Minibinder variants against a DUF7344 protein

A leucine on one of the target's helices sits at the heart of this site, where side chains from helices 2 and 3 of the binder converge on it. A phenylalanine on another target helix extends the nonpolar surface, and polar residues line the edges. The target is a DUF7344 domain-containing protein from Natrialbaceae, and the binder is a 63-residue minibinder. All structures here are predicted, and effects on binding are computed from them rather than measured.

Target sequence: MKYGVSMKPQTENPNDGETPSVASTDLFVAFSAERRQHALAYLAQKPAAIPLGDLAEYLTLVEGDPSYDRYERVLTDLYHNHVPKLVDAGIVTYERETELVALSVTRRVLSPYLQLAELETVSSASND

Starting binder sequence: KKEYLETVKIYKGYLKDDPEYMKKLNIVESLLNDLDDNLTDDQKNFFMQFFKKARRQIRRILN

Here is the predicted structure of the unmutated complex.
Amino acid sequence: MKYGVSMKPQTENPNDGETPSVASTDLFVAFSAERRQHALAYLAQKPAAIPLGDLAEYLTLVEGDPSYDRYERVLTDLYHNHVPKLVDAGIVTYERETELVALSVTRRVLSPYLQLAELETVSSASND
Amino acid sequence: KKEYLETVKIYKGYLKDDPEYMKKLNIVESLLNDLDDNLTDDQKNFFMQFFKKARRQIRRILN
């Protein structure tokens, strides 16, 4: 008798925001990079999960000088670096099957940090 | 930590007519007061990034 192939449902996380308490150390890690600051600000404006590609497109526009090459570099950096860090910090969830990313904490948890981050798209240090 | 709180106090003086930045400076003060005296590198980095933006705003007001 052959064992059946296990189909793993990727939507089994029943409550990603059940414990909104995140250590302040993890919040400072999440907000220590400018790209992560902009990513979290964008996610905080969205009512639901969004495709990682949509987030990468937004970040490419925010950072200035958009191009397809820049978009692909941003997307690769998000996938391999920032999303894993934010998931490990308990701040976002990422569904590989759907490629959707969402906050796993409330916007209230992020609000003080987002206000301090001051999300200015064209006023980056290089333009001042 | 004590240096950062002093910086907040000084910047409040310069930015007292900017209610948005005064609100931000109050948030920074609250966050600093909840932290240990020894800040991590990520904490220092975050606050220094904010202070850099605040200095830019102060320069705009003074000019």

Each mutant is made from the running best and compared with it. Replacements are always in the binder, and the residues they contact belong to the target.

Mutant 1 has alanine in place of Val28, which rests against the target's central Leu116 from helix 2. The replacement is predicted to strengthen binding and becomes part of the running best. Alanine still reaches Leu116, binder Lys23 gains contact with target Val122, and binder Lys53 loses its hydrogen bond to the Ala117 backbone. A smaller side chain may let the helix settle more comfortably.

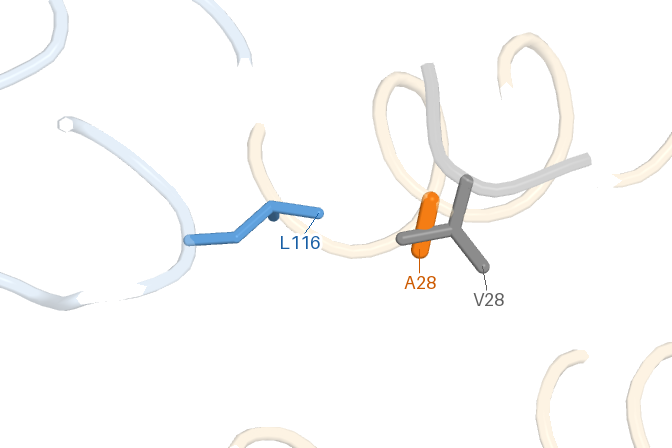
Alanine (orange) in place of Val28 (gray), with target Leu116 in blue. In every panel, a dashed line is a polar contact in that particular model; the discussion ignores those that don't recur across predictions.

Mutant 2 puts arginine in place of Lys24, tryptophan in place of Phe47, tyrosine in place of Gln49 and valine in place of Phe50. The lysine forms a salt bridge with target Glu118, the glutamine hydrogen-bonds to Gln37, and the phenylalanines meet Phe28 and Leu116. The modelled interaction gets weaker. Arg24 trades the salt bridge for a bond to the Gln115 backbone, and Tyr49 bonds to Glu34. Valine may cover Leu116 less well, though no replacement is isolated.

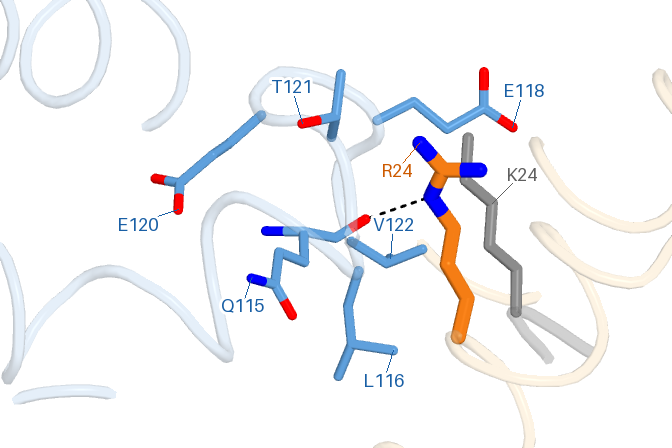
Arginine in place of Lys24, with target Gln115, Glu118 and Val122.

Mutant 3 carries histidine in place of Asp42, a helix 3 residue that touches target Val29 and hydrogen-bonds to Ser32. Predicted binding is about the same, so aspartate stays. Histidine keeps both contacts and adds Phe28, suggesting that a negative charge is dispensable here.

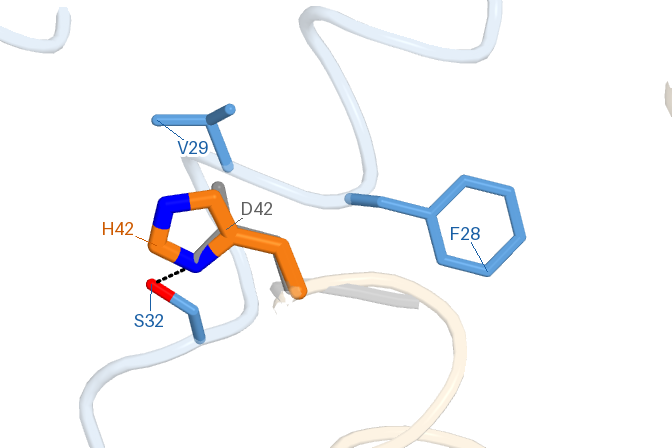
Histidine in place of Asp42, with target Phe28, Val29 and Ser32.

Mutant 4 combines leucine in place of Ala28, arginine in place of Phe46, tyrosine in place of Phe50 and arginine in place of Lys53. Lys53 lies against target Glu118 and the others meet Leu116, with Phe46 also touching Phe28, Phe31 and Tyr113. The calculation strongly disfavors this mutant. No reliable bound arrangement emerges, and burying a charge among the target's aromatic rings is one plausible cause.

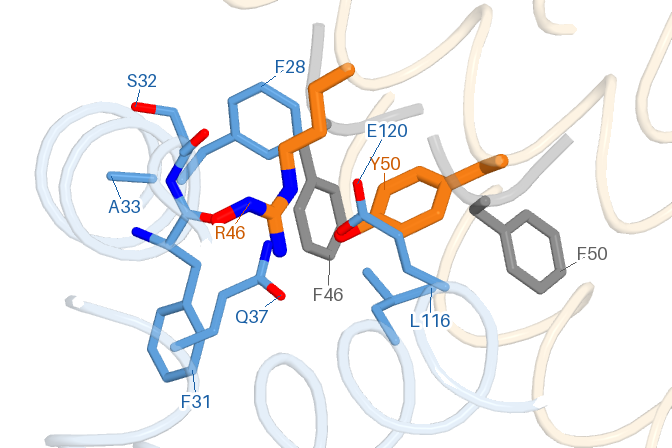
Arginine in place of Phe46 and tyrosine in place of Phe50, with target Phe28, Phe31 and Leu116.

Mutant 5 has arginine in place of Lys24 and glutamate in place of Gln43. The lysine pairs with target Glu118 and touches Leu116 and Val122, while the glutamine leans on Phe28. The pair is expected to enhance affinity greatly, and both are carried forward. Arg24 hydrogen-bonds to the Gln115 backbone, and Glu43 stays on Phe28. Arginine's longer reach may help, but it makes the same bond in mutant 2, and the credit cannot be divided.

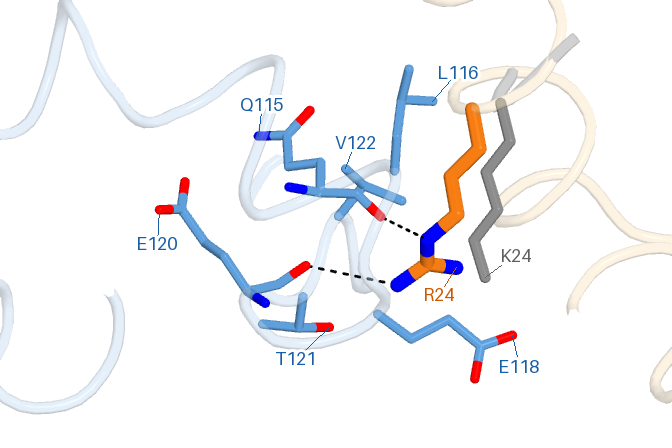
Arginine in place of Lys24, with target Gln115, Leu116 and Val122.

Mutant 6 brings methionine in place of Glu20, isoleucine in place of Arg24, leucine in place of Phe46 and asparagine in place of Lys53. The old residues contact target Val122, Gln115, the aromatic cluster and Ala117, respectively. By the model, this mutant is far less likely to bind. Position 24 loses its backbone bond, Leu46 misses Tyr113 and Asn53 misses Ala117, so shorter side chains may loosen the interface in several places.

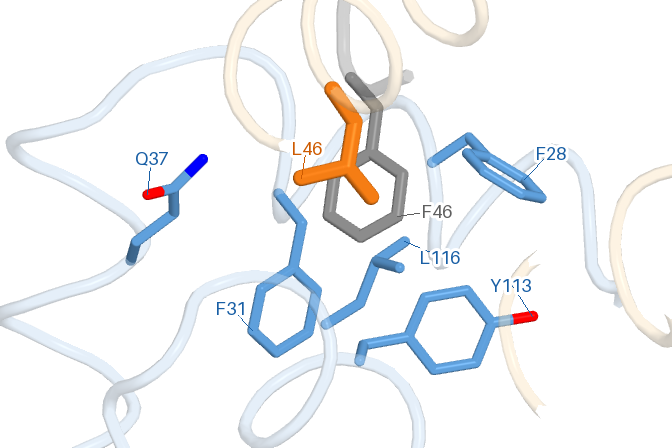
Leucine in place of Phe46, with target Phe28, Phe31, Tyr113 and Leu116.

Mutant 7 has alanine in place of Lys23, which touches target Val122, and asparagine in place of Lys53, which lies along Ala117 and Glu118. Together they are predicted to weaken binding. Ala23 keeps its contact, but Asn53 retains only Glu118. Losing positive charge near this acidic stretch of the target may contribute.

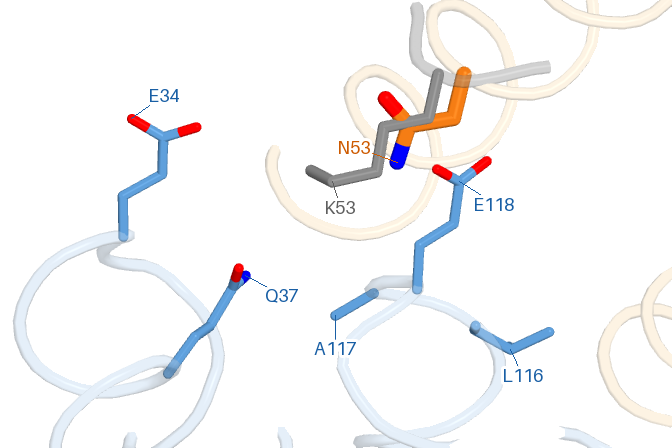
Asparagine in place of Lys53, with target Ala117 and Glu118.

Mutant 8 puts asparagine in place of Glu20, tryptophan in place of Arg24, asparagine in place of Leu31 and arginine in place of Lys53. The original partners include target Val122, Gln115, Tyr113 and Glu118, in that order. The modelled interaction gets much weaker. The binder cannot be placed with confidence, so contacts offer no explanation, although a bulky ring at 24 or a polar group against Tyr113 could be disruptive.

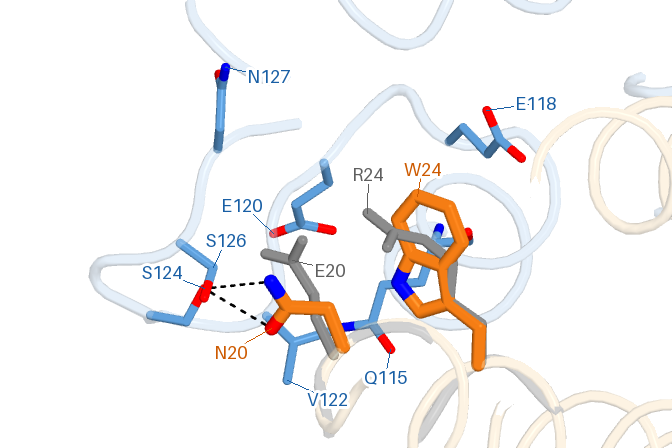
Tryptophan in place of Arg24 and asparagine in place of Glu20, with target Gln115, Glu118 and Val122.

Mutant 9 carries methionine in place of Phe50, which covers target Leu116 from helix 3. This replacement alone is expected to reduce affinity sharply. Methionine still touches Leu116, so a lost partner is not the explanation. A flat, rigid ring may fit the leucine better than a flexible chain does.

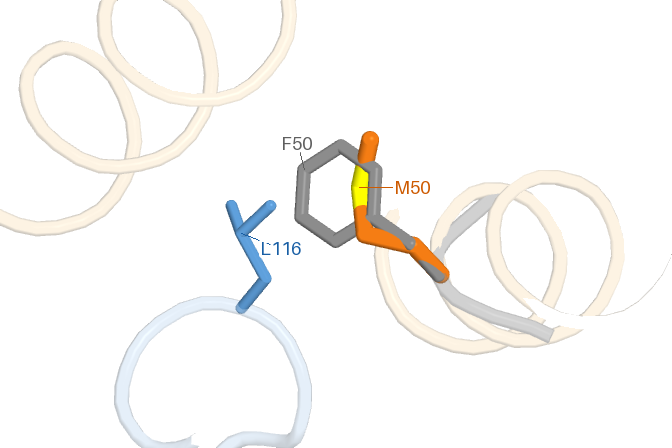
Methionine in place of Phe50, with target Leu116.

Mutant 10 has phenylalanine in place of Arg24, which bonds to the target's Gln115 backbone and touches Leu116 and Val122. It is heavily disfavored by the calculation. The ring meets Gln115 and Leu119 but cannot donate a hydrogen bond. Binder Tyr21 also loses its bond to Glu118, and binder Glu20 and Lys23 leave Val122, suggesting that arginine helps hold this target loop against helix 2.

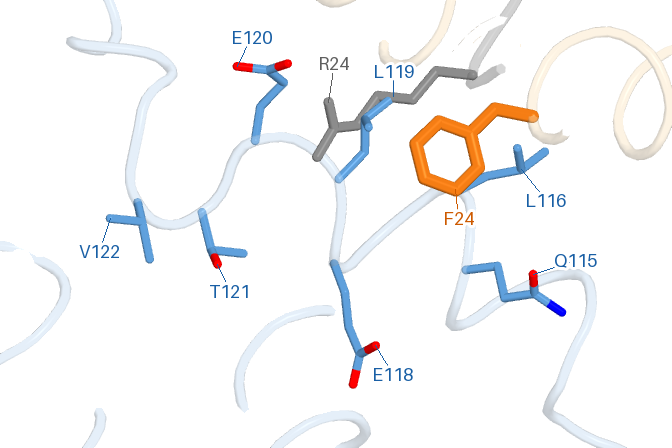
Phenylalanine in place of Arg24, with target Gln115, Leu116, Leu119 and Val122.

Mutant 11 pairs arginine in place of Glu43 with isoleucine in place of Phe46. Both old residues touch target Phe28, and Phe46 also reaches Phe31, Tyr113 and Leu116. Binding is predicted to weaken greatly. Those contacts persist and Arg43 bonds to Thr25, but binder Ile27 and Ala28 lose Leu116. Branched isoleucine may shift the packing, or the charge reversal may be costly.

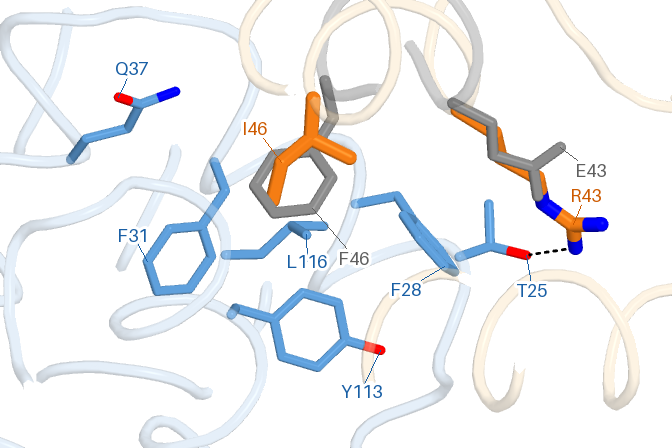
Isoleucine in place of Phe46 and arginine in place of Glu43, with target Thr25, Phe28, Tyr113 and Leu116.

Mutant 12 has tyrosine in place of Glu43, on helix 3 beside target Phe28. The model finds it much less likely to bind. Tyrosine touches the same residue, so the contacts leave the drop unexplained.

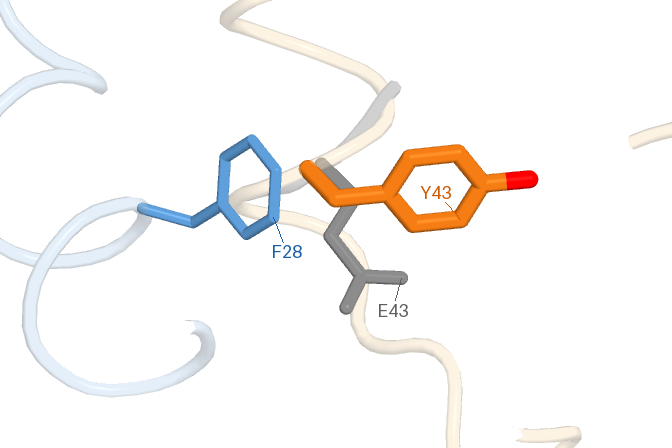
Tyrosine in place of Glu43, with target Phe28.

Mutant 13 combines valine in place of Glu20, tyrosine in place of Arg24, tryptophan in place of Asp42 and serine in place of Gln49. Glu20 touches target Val122, while the others hydrogen-bond to Gln115, Ser32 and Gln37. A large reduction in affinity is expected. Val20 and Ser49 make no lasting contact, and the new rings touch the target without hydrogen bonds. The combined loss of polar anchors probably matters.

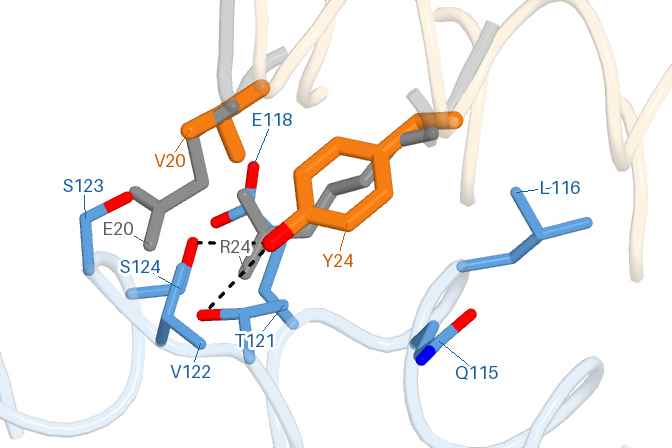
Tyrosine in place of Arg24 and valine in place of Glu20, with target Gln115, Leu116 and Val122.

Mutant 14 carries serine in place of Glu43, which meets target Phe28, and arginine in place of Gln49, which bonds to Gln37 and the Ser32 backbone. The modelled interaction becomes far weaker. Ser43 keeps Phe28, while Arg49 exchanges the glutamine's bonds for a salt bridge with Glu34. That bridge may be a poor substitute, or serine may cover too little of the ring.

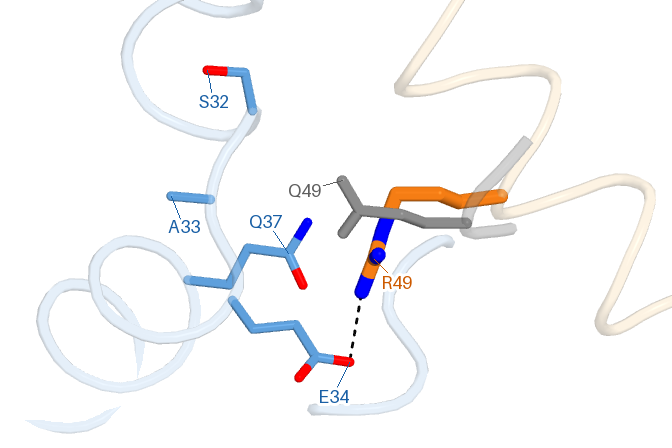
Arginine in place of Gln49, with target Ser32, Glu34 and Gln37.

Mutant 15 brings isoleucine in place of Thr7, leucine in place of Tyr11, methionine in place of Glu43 and serine in place of Asn45. The first two sit on helix 1 without stable target contact, Glu43 meets target Phe28, and Asn45 grazes Ser32. The calculation favors this mutant, which becomes the running best. Only Met43 gains a partner, spanning Thr25 and Phe28. A flexible nonpolar chain plausibly suits that surface, though the other replacements may contribute.

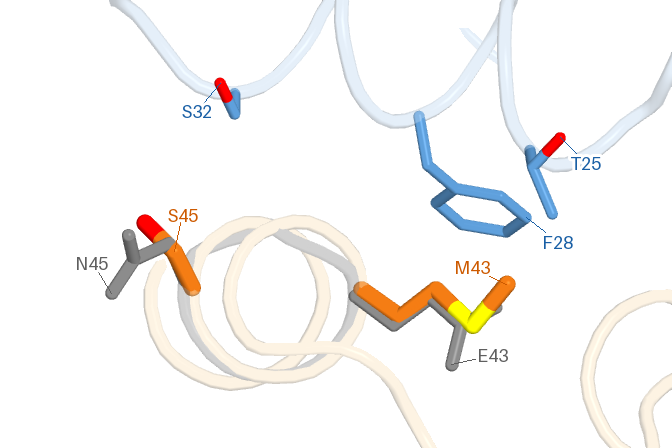
Methionine in place of Glu43 and serine in place of Asn45, with target Thr25, Phe28 and Ser32.

Mutant 16 puts arginine in place of Lys12, tyrosine in place of Glu20, aspartate in place of Asn33 and isoleucine in place of Ser45. Glu20 touches target Val122, Ser45 skims Ser32, and the others have no consistent partner. The set is expected to reduce affinity. Tyr20 moves onto Glu118, binder Lys23 leaves Val122, and binder Gln49 loses its Ser32 bond. The new ring may disturb the target loop.

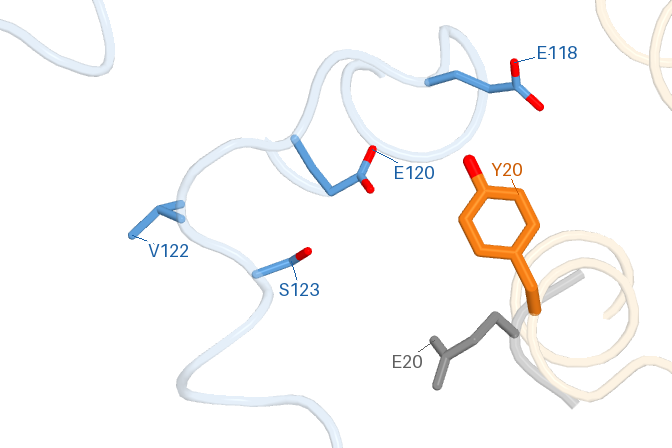
Tyrosine in place of Glu20, with target Glu118 and Val122.

Mutant 17 has lysine in place of Glu20, proline in place of Lys23, lysine in place of Arg24 and glutamate in place of Met43. The first three touch target Val122, Arg24 also bonds to Gln115, and Met43 covers Thr25 and Phe28. It is far less likely to bind, by the model. The Val122 and Thr25 contacts disappear along with the Gln115 bond, and proline may also distort helix 2.

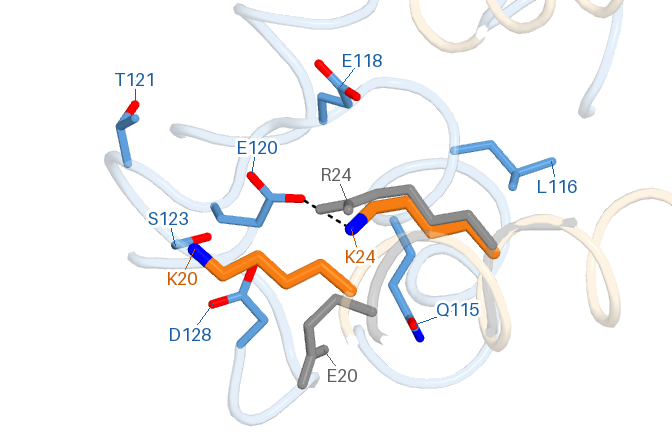
Lysine in place of both Arg24 and Glu20, with target Gln115, Leu116 and Glu118.

Mutant 18 carries glutamine in place of Lys53, which lies against target Ala117 and Glu118. The replacement is predicted to weaken binding greatly. Glutamine bonds to the Leu116 backbone but leaves Ala117, and binder Gln49 loses its Ser32 bond. Lysine's length and its charge near Glu118 may both count, even without a salt bridge.

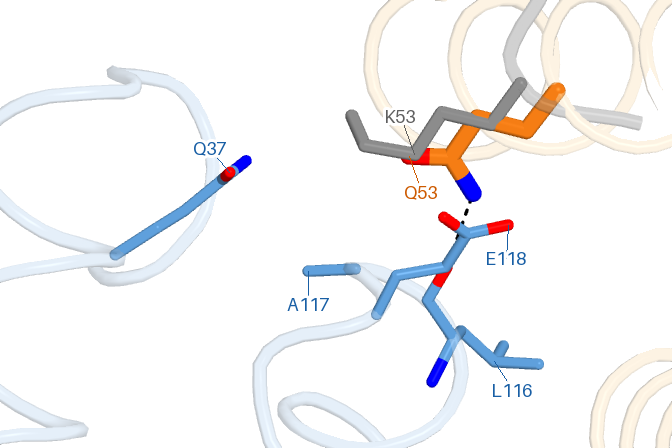
Glutamine in place of Lys53, with target Leu116, Ala117 and Glu118.

The best design overall is mutant 15, which has a confidently modelled interface and is predicted to bind far better than the start. It carries Ile7, Leu11, Arg24, Ala28, Met43 and Ser45.

Final binder sequence: KKEYLEIVKILKGYLKDDPEYMKRLNIAESLLNDLDDNLTDDMKSFFMQFFKKARRQIRRILN

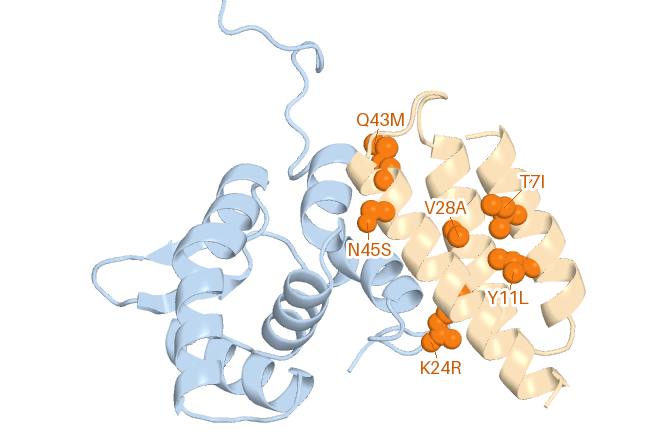
The final complex, with the target pale blue, the binder pale orange and side chains that differ from the start as orange spheres.

The predictions favor a binder that covers target Phe28, Tyr113 and Leu116 with closely fitted nonpolar side chains. That means phenylalanines at binder positions 46 and 50, supported by Ile27, Leu31, Leu35 and Phe47, and a small alanine at 28. Methionine at 43 belongs to the best combination, although it is never tested alone.

Around this core, the model prefers arginine at 24 for the target's Gln115 backbone, glutamine at 49 for Ser32 and Gln37, and lysine at 53 beside Ala117 and Glu118. Position 42 accepts aspartate or histidine, both of which bond to Ser32. The clearest choices to avoid, each tested singly, are phenylalanine at 24, tyrosine at 43, methionine at 50 and glutamine at 53. Every mutant that replaces binder Glu20, Phe46 or Gln49 is also disfavored, though that evidence comes only from combined replacements.